Scientist: The target is a MIP18 family-like domain-containing protein from Thermogemmatispora.

Target sequence: MMTSTERLMQALAEVQDPELSISIVDMGLVQRLQEQEGQVTVELTLTSTGCPCADWIREDIEQRLLAEPGVREVKVVFSWERPWTPQRLTLRGRHALRQLGYALES

Starting nanobody, numbered sequentially along the chain: QVQLAESGGGLVQPGGSLRLSCSASGGSLPIPYMGWYRQAPGKQRELVASIINGGKVRTNYADSVKGRFTISRDNVEKRVYLEMNNLKPEDTAVYYCNAHPLLDEYWGQGTQVTVSS

This is the structural model for those sequences.
């Protein structure tokens, strides 16, 4: 049986980066996921500080997580204290970027 | 590697219209995001409008231009347009085309839009 956090992380993995249509989890954007009594907090690091897609990502996360049983409220927080780097990509994320034509070191 | 070229700027009277165009060339990567920013003298560069076609088409507009400006895209030609109607003096700025802010970020050289009597 999956924990609440594991279930919510699987739900987050369905949310796609609007630019590349690659899971935000596979892109390494999710820093932190917390749930307490139906309140979910998601902390994200985006690839740049001026990302014009931030509002779309917030909306998509909110919509997806609010559809999960027991979720009453979703708070999305953006952080740039630790900049995103390609080392944050999962193996699936690296594969997806290569299929789009990005040159990544293996 | 990607090069962006803007066109369509110029001098127009208040209430007038202009259509900006930006073409992307070079590179082999998809360009799902394209947008327009502007910068007036002495001010910070600000988002005007953006469009993503990564599956579903999404658009975003600055509050100051909603209802007056329309962004659109021709994916076959890798071109984005900004239709600007009911132009006001405060729209005077250099308008920059922008593509893909994720791993790489590309900017055009800018096109001047001047709205004056």
């Amino acid at each position: 049986m999956m924990t609440s956090t594991e279930r919510l992380m699987q739900a987050l993995a369905e949310v796609q980066d609007p630019e590349l249509s690659i899971s935000i989890v596979d892109m390494g954007l999710v820093q932190r996921l917390q749930e307490q009594e139906g309140q979910v907090t998601v902390e994200l690091t985006l690839t740049s500080t001026g990302c014009p897609c931030a509002d779309w990502i917030r909306e998509d996360i909110e919509q997806r997580l609010l559809a999960e049983p027991g979720v009453r409220e979703v708070k999305v927080v953006f952080s740039w204290e630790r900049p995103w780097t390609p080392q944050r990509l999962t193996l699936r994320g690296r594969h997806a970027l290569r299929q789009l034509g990005y040159a990544l070191e293996s | 590697q990607v090069q962006l070229a803007e066109s369509g700027g110029g001098l127009v009277q208040p209430g007038g219209s202009l259509r900006l165009s930006c073409s992307a060339s070079g590179g082999s990567l998809p360009i799902p995001y394209m947008g327009w920013y502007r910068q007036a003298p002495g001010k910070q560069r600000e988002l005007v409008a953006s469009i993503i076609n990564g599956g579903k088409v999404r658009t975003n507009y600055a509050d100051s231009v909603k209802g007056r400006f329309t962004i659109s895209r021709d994916n076959v030609e890798k071109r984005v347009y900004l239709e600007m109607n009911n132009l006001k003096p405060e729209d005077t700025a250099v308008y920059y085309c922008n593509a893909h802010p994720l791993l790489d970020e590309y900017w055009g050289q800018g096109t001047q839009v001047t709205v004056s009597s």

All structures and binding effects here are predictions from computer models, not measurements.

Scientist: What happens with R to H at position 58 and T to K at position 59, both in the nanobody's CDR2?

Colleague: The starting design has no reliable placement on the target, so neither original residue has known partners. Predicted affinity decreases. The variant cannot be placed either, leaving no contacts to explain the drop, and both mutations are discarded.

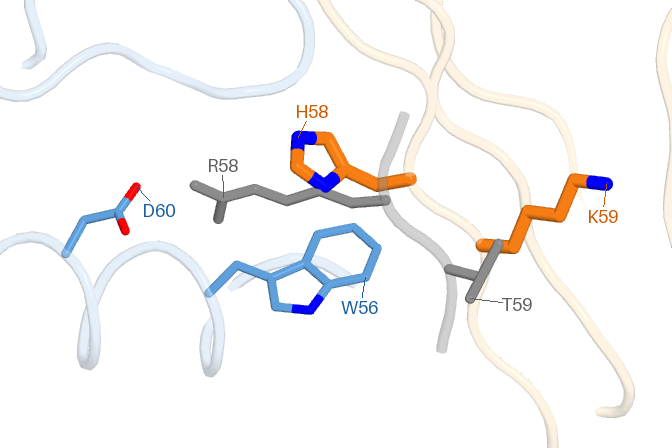
R to H at position 58 and T to K at position 59 near target W56 and D60, with old side chains gray, new ones orange and target residues blue. Throughout, dashed lines are the polar contacts of just the one model drawn; the description keeps to bonds found in a majority of the models.

Scientist: And S to N at position 28, in CDR1?

Colleague: S28 has no assignable contacts either. Predicted affinity is essentially unchanged. One small polar residue replaces another, the binding position remains uncertain, and the starting sequence stays the best design so far.

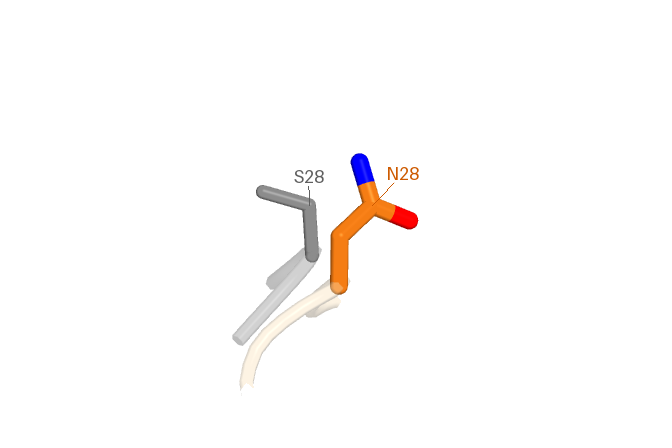
S to N at position 28, with no target residue close enough to draw.

Scientist: What about L to G at position 29 with P to M at position 30?

Colleague: What these CDR1 residues touch is likewise unknown. The variant is expected to be a weaker binder and is set aside. Adding glycine and removing proline could loosen the loop, but without a dependable model of the complex that is conjecture.

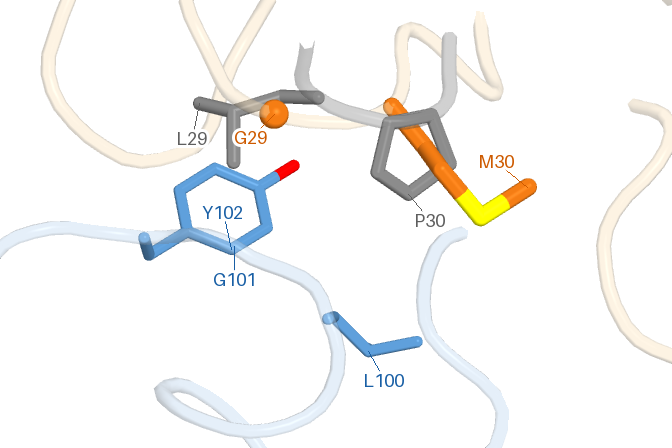
L to G at position 29 and P to M at position 30, near target L100, G101 and Y102.

Scientist: How does S to E at position 50 fare with L to F at position 102?

Colleague: Neither S50 in CDR2 nor L102 in CDR3 has established partners. The modelled interface improves, making this the best design so far, and the nanobody now settles into a credible position. Its E50 rests against target W56. Its F102 makes a backbone hydrogen bond to target E19 and nestles among target L20, M27, T47, W84, L97 and Y102. An aromatic ring probably suits that largely hydrophobic pocket, though the two mutations share the credit.

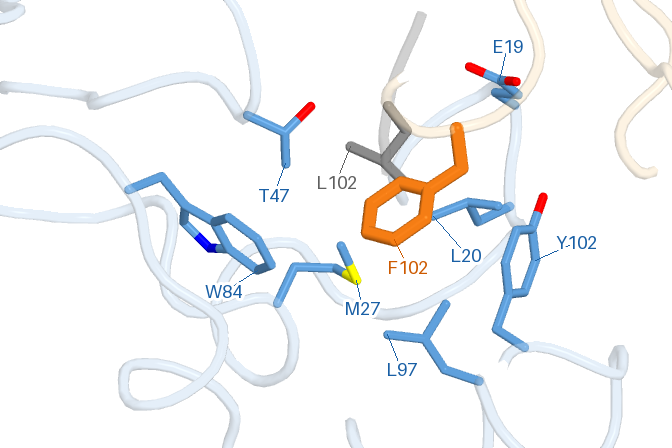
L to F at position 102, with target E19, L20, M27, T47, W84, L97 and Y102.

Scientist: From there, what of L to A at position 29 and F to I at position 102?

Colleague: The nanobody's L29 leans on target G101 and Y102, while F102 occupies that pocket. The pair is predicted to weaken binding greatly, and both residues stay as they were. No trustworthy placement survives. Both replacements are hydrophobic but smaller, so lost packing at either site is a plausible cause.

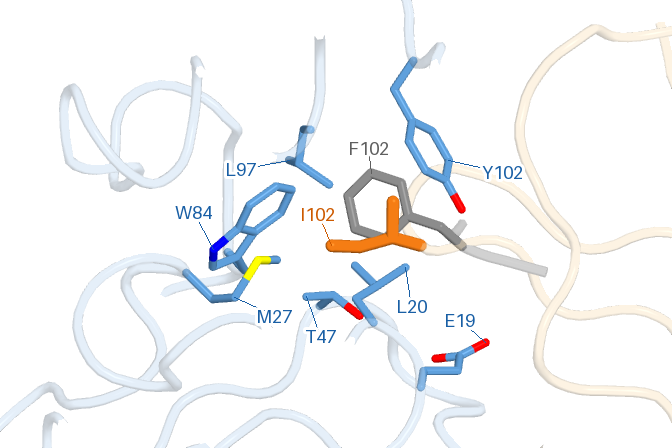
F to I at position 102, with target E19, L20, M27, T47, W84, L97 and Y102.

Scientist: Suppose we take G to T at position 54 and F to E at position 102?

Colleague: G54, in CDR2, hydrogen bonds through its backbone to target S21, and F102 sits in the pocket. Predicted affinity decreases sharply, so neither is kept. The model can no longer position the nanobody with confidence. Burying a negative charge among hydrophobic residues is usually costly, and threonine may also crowd the loop at 54.

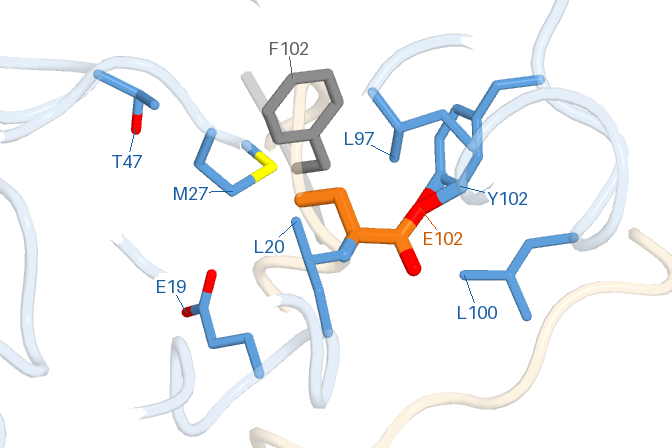
F to E at position 102, with target E19, L20, M27, T47, L97, L100 and Y102.

Scientist: What does P to L at position 101 do?

Colleague: P101, in CDR3, only grazes target E19. This mutation is predicted to strengthen binding and joins the best design so far. L101 makes a backbone hydrogen bond to E19 and packs against target Y102. Leucine has the backbone NH that proline lacks, which likely helps. Elsewhere, the nanobody's H100 gains a hydrogen bond to E19 and its R58 a salt bridge to target E59, although F102 loses touch with target T47.

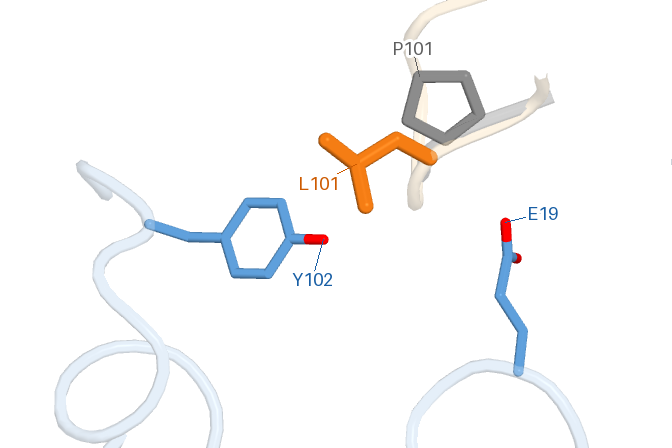
P to L at position 101, with target E19 and Y102.

Scientist: How about I to N at position 52 with L to E at position 103?

Colleague: I52, in CDR2, lies against target P18, E19 and W56, and L103, in CDR3, against target W84. The modelled interface deteriorates severely, and the variant is dropped. Its placement becomes uncertain. Both mutations put polar groups where hydrocarbon meets a tryptophan, so either could be responsible.

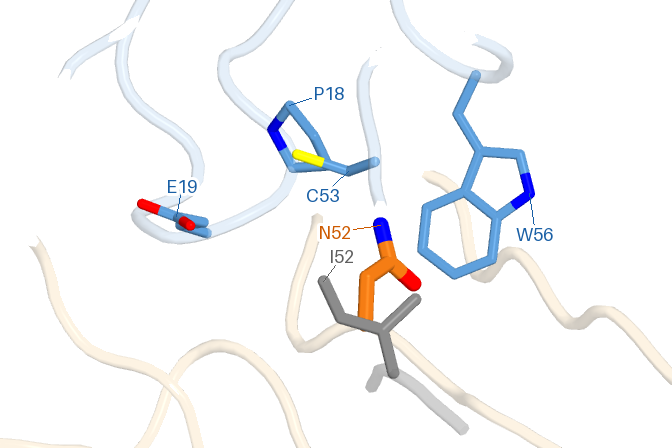
I to N at position 52, with target P18, E19, C53 and W56.

Scientist: And H to D at position 100 with L to Q at position 101?

Colleague: The nanobody's H100 hydrogen bonds to target E19 and touches target P52, while L101 has its backbone bond to E19 and its contact with target Y102. We expect a weaker binder, so H100 and L101 remain. D100 still touches P52 but brings a negative charge close to E19, and Q101 hardly reaches Y102. Both hydrogen bonds disappear, and the nanobody's Y33 leaves target W56. Repulsion and poorer packing probably both contribute.

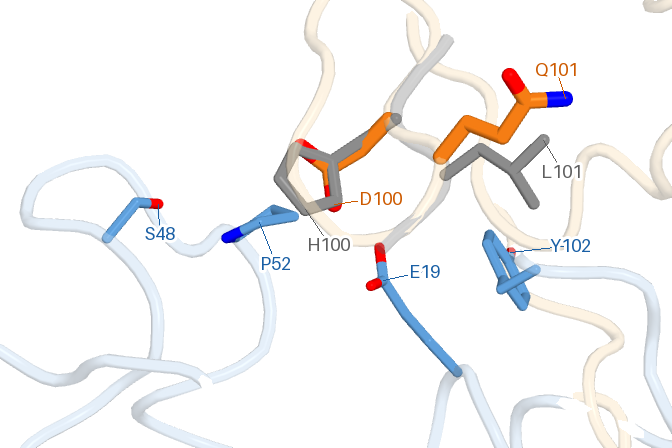
H to D at position 100 and L to Q at position 101, with target E19, S48, P52 and Y102.

Scientist: What comes of F to Y at position 102 and L to Y at position 103?

Colleague: F102 is surrounded by target L20, M27, W84, L97 and Y102, and L103 also touches W84. Predicted affinity decreases steeply, and the pair is rejected. The complex no longer has a well-supported arrangement. The pocket may tolerate a hydroxyl poorly, or tyrosine may be too bulky at 103.

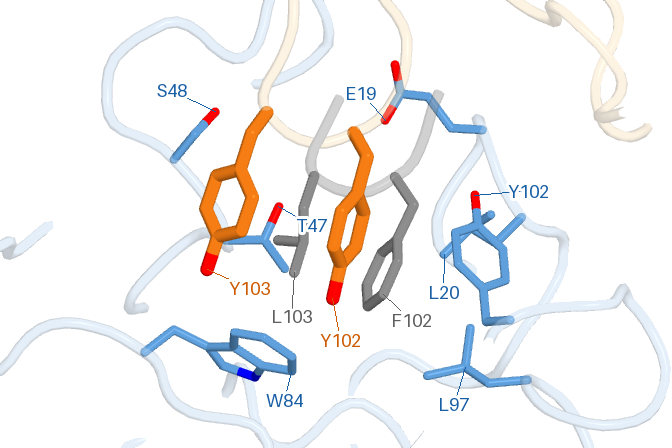
F to Y at position 102 and L to Y at position 103, with target E19, L20, T47, S48, W84, L97 and Y102.

Scientist: What about I to V at position 52 alone?

Colleague: I52 contacts target P18, E19 and W56. The variant is expected to be a stronger binder and becomes the best design so far. V52 keeps all those partners. The nanobody's G54 gains a backbone-to-backbone hydrogen bond with P18, its G55 a backbone bond to target S21, and its framework residue N60 a contact with W56. Trimming one carbon may let CDR2 sit closer while staying hydrophobic.

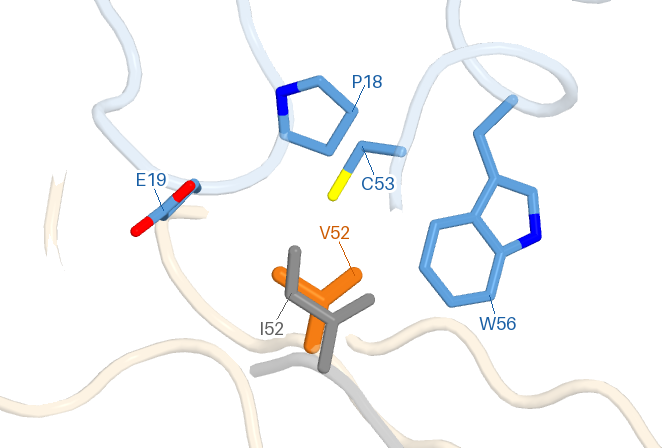
I to V at position 52, with target P18, E19, C53 and W56.

Scientist: Then L to S at position 29 with G to S at position 55?

Colleague: L29 packs against target G101 and Y102, and G55 has that backbone bond to S21. Together they are predicted to weaken binding and are not carried forward. S29 merely brushes target L100. S55 keeps the S21 bond and adds one to target Q16, but the nanobody's G54 loses its bonds to P18 and S21, and N60 leaves W56. The new hydrogen bond apparently cannot repay those losses.

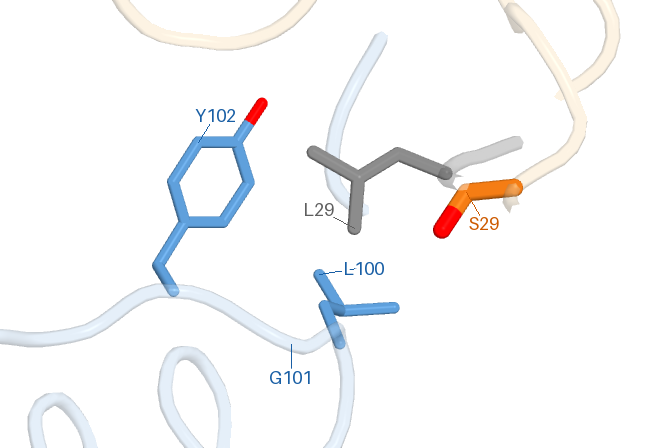
L to S at position 29, with target L100, G101 and Y102.

Scientist: What happens with G to K at position 54 and L to H at position 101?

Colleague: G54 bonds through its backbone to target P18 and S21, as L101 does to target E19. The modelled interface deteriorates, so the best design so far stands. H101 preserves the E19 bond, while K54 lies along target E19, L20 and S21 without glycine's hydrogen bonds. The nanobody's V52 also loses E19 and its G55 loses S21, though F102 picks up target L104. A long side chain may displace CDR2, but histidine could contribute too.

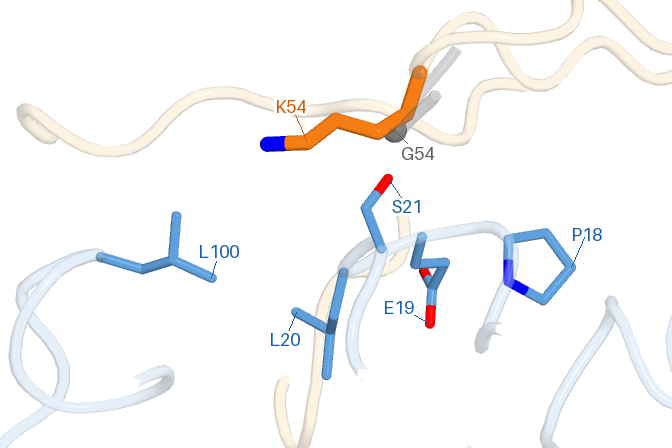
G to K at position 54, with target P18, E19, L20, S21 and L100.

Scientist: How do P to L at position 32 and F to Y at position 102 compare?

Colleague: P32, in CDR1, touches target E19. F102 has a backbone bond to E19 and packs against target L20, W84, L97 and Y102. This is expected to be a much weaker binder, and neither mutation is retained. Both replacements keep the same partners, so the contacts don't explain it. A buried hydroxyl or a less rigid CDR1 might.

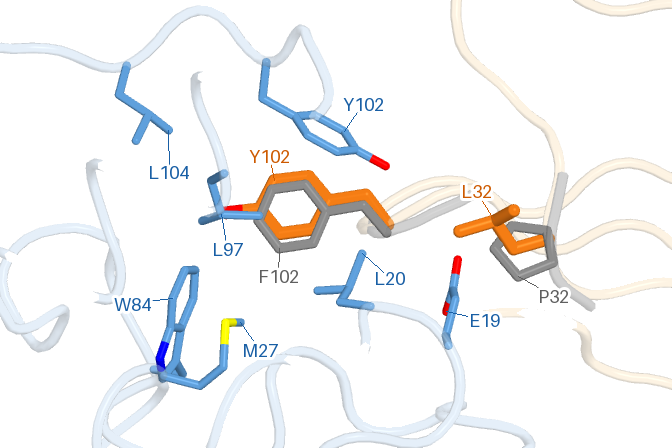
P to L at position 32 and F to Y at position 102, with target E19, L20, M27, W84, L97, Y102 and L104.

Scientist: And E to K at position 50 with L to F at position 101?

Colleague: E50 rests on target W56, and L101 makes its backbone bond to target E19. Predicted affinity increases, and both enter the best design so far. K50 retains W56, forms a salt bridge with target D55 and hydrogen bonds to the backbone of target P52. F101 keeps the E19 bond and packs against target L20, L100 and Y102. The nanobody's N60 also bonds to D55, and its Y33 reaches E19. Complementary charge and broader hydrophobic contact are both plausible reasons.

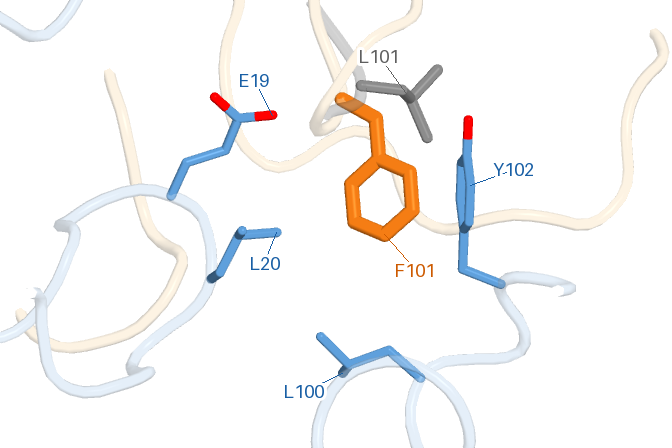
L to F at position 101, with target E19, L20, L100 and Y102.

Scientist: What about P to R at position 30?

Colleague: P30 makes only glancing contact with target L100. The modelled interface holds roughly steady, and proline stays. R30 just skims target E19 and Y102 without forming a salt bridge, suggesting a peripheral position.

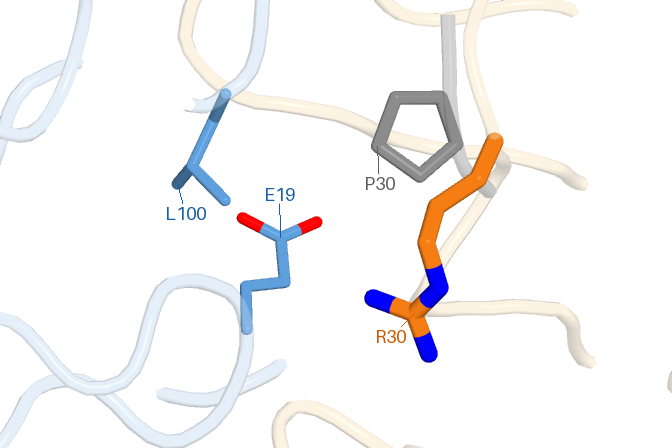
P to R at position 30, with target E19 and L100.

Scientist: And K to Y at position 50?

Colleague: K50 engages target D55, W56 and the backbone of P52. The mutation is predicted to weaken binding substantially, so lysine stays. Y50 keeps the P52 bond and packs against P52 and W56, but the salt bridge is gone. The nanobody's Y33 also loses target E19 and W56, and its R58 loses target E59. Both the missing charge and the ring's disruption of its neighbors probably matter.

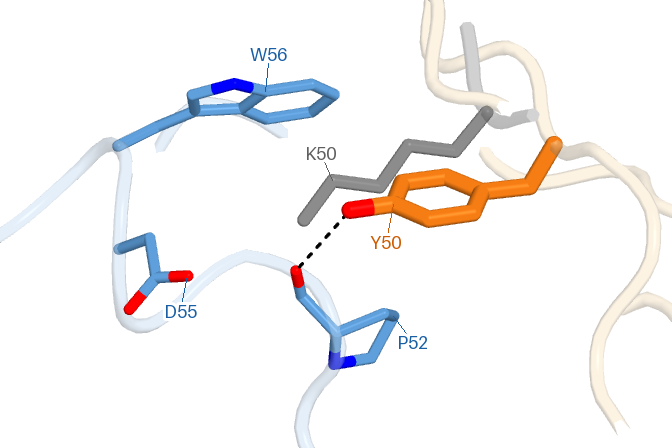
K to Y at position 50, with target P52, D55 and W56.

Scientist: Which design is best overall?

Colleague: The one carrying K50, V52, F101 and F102. It has a confidently modelled interface and is expected to be a far stronger binder than the start.

Its sequence is: QVQLAESGGGLVQPGGSLRLSCSASGGSLPIPYMGWYRQAPGKQRELVAKIVNGGKVRTNYADSVKGRFTISRDNVEKRVYLEMNNLKPEDTAVYYCNAHFFLDEYWGQGTQVTVSS

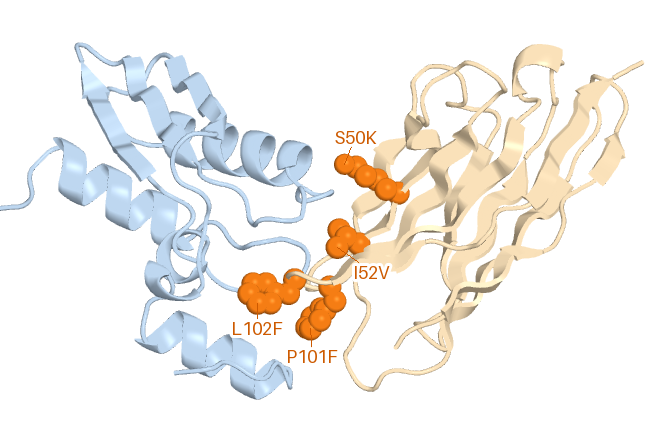
The final complex, with the target pale blue, the nanobody pale orange and side chains that differ from the start as orange spheres.

Scientist: So what does this target want from a binder?

Colleague: The predictions favor hydrophobic CDR3 residues: F102 in the pocket lined by target L20, M27, W84, L97 and Y102, F101 alongside, and L103 against target T47 and W84. Backbone hydrogen bonds from 101 and 102 join H100 in holding target E19.

Around the target's acidic helix, they favor K50 facing D55 and R58 facing E59 and D60, with the nanobody's Y33, compact V52 and N60 packing on target W56. Its G54 hydrogen bonds to target P18 and S21, while its L29 covers target G101 and Y102.

They argue against proline at nanobody position 101 and tyrosine at 50. More tentatively, since these mutations come in pairs, avoid replacing F102, adding negative charge near target E19, shrinking L29, making 52 or 103 polar, or adding side chains at 54 and 55.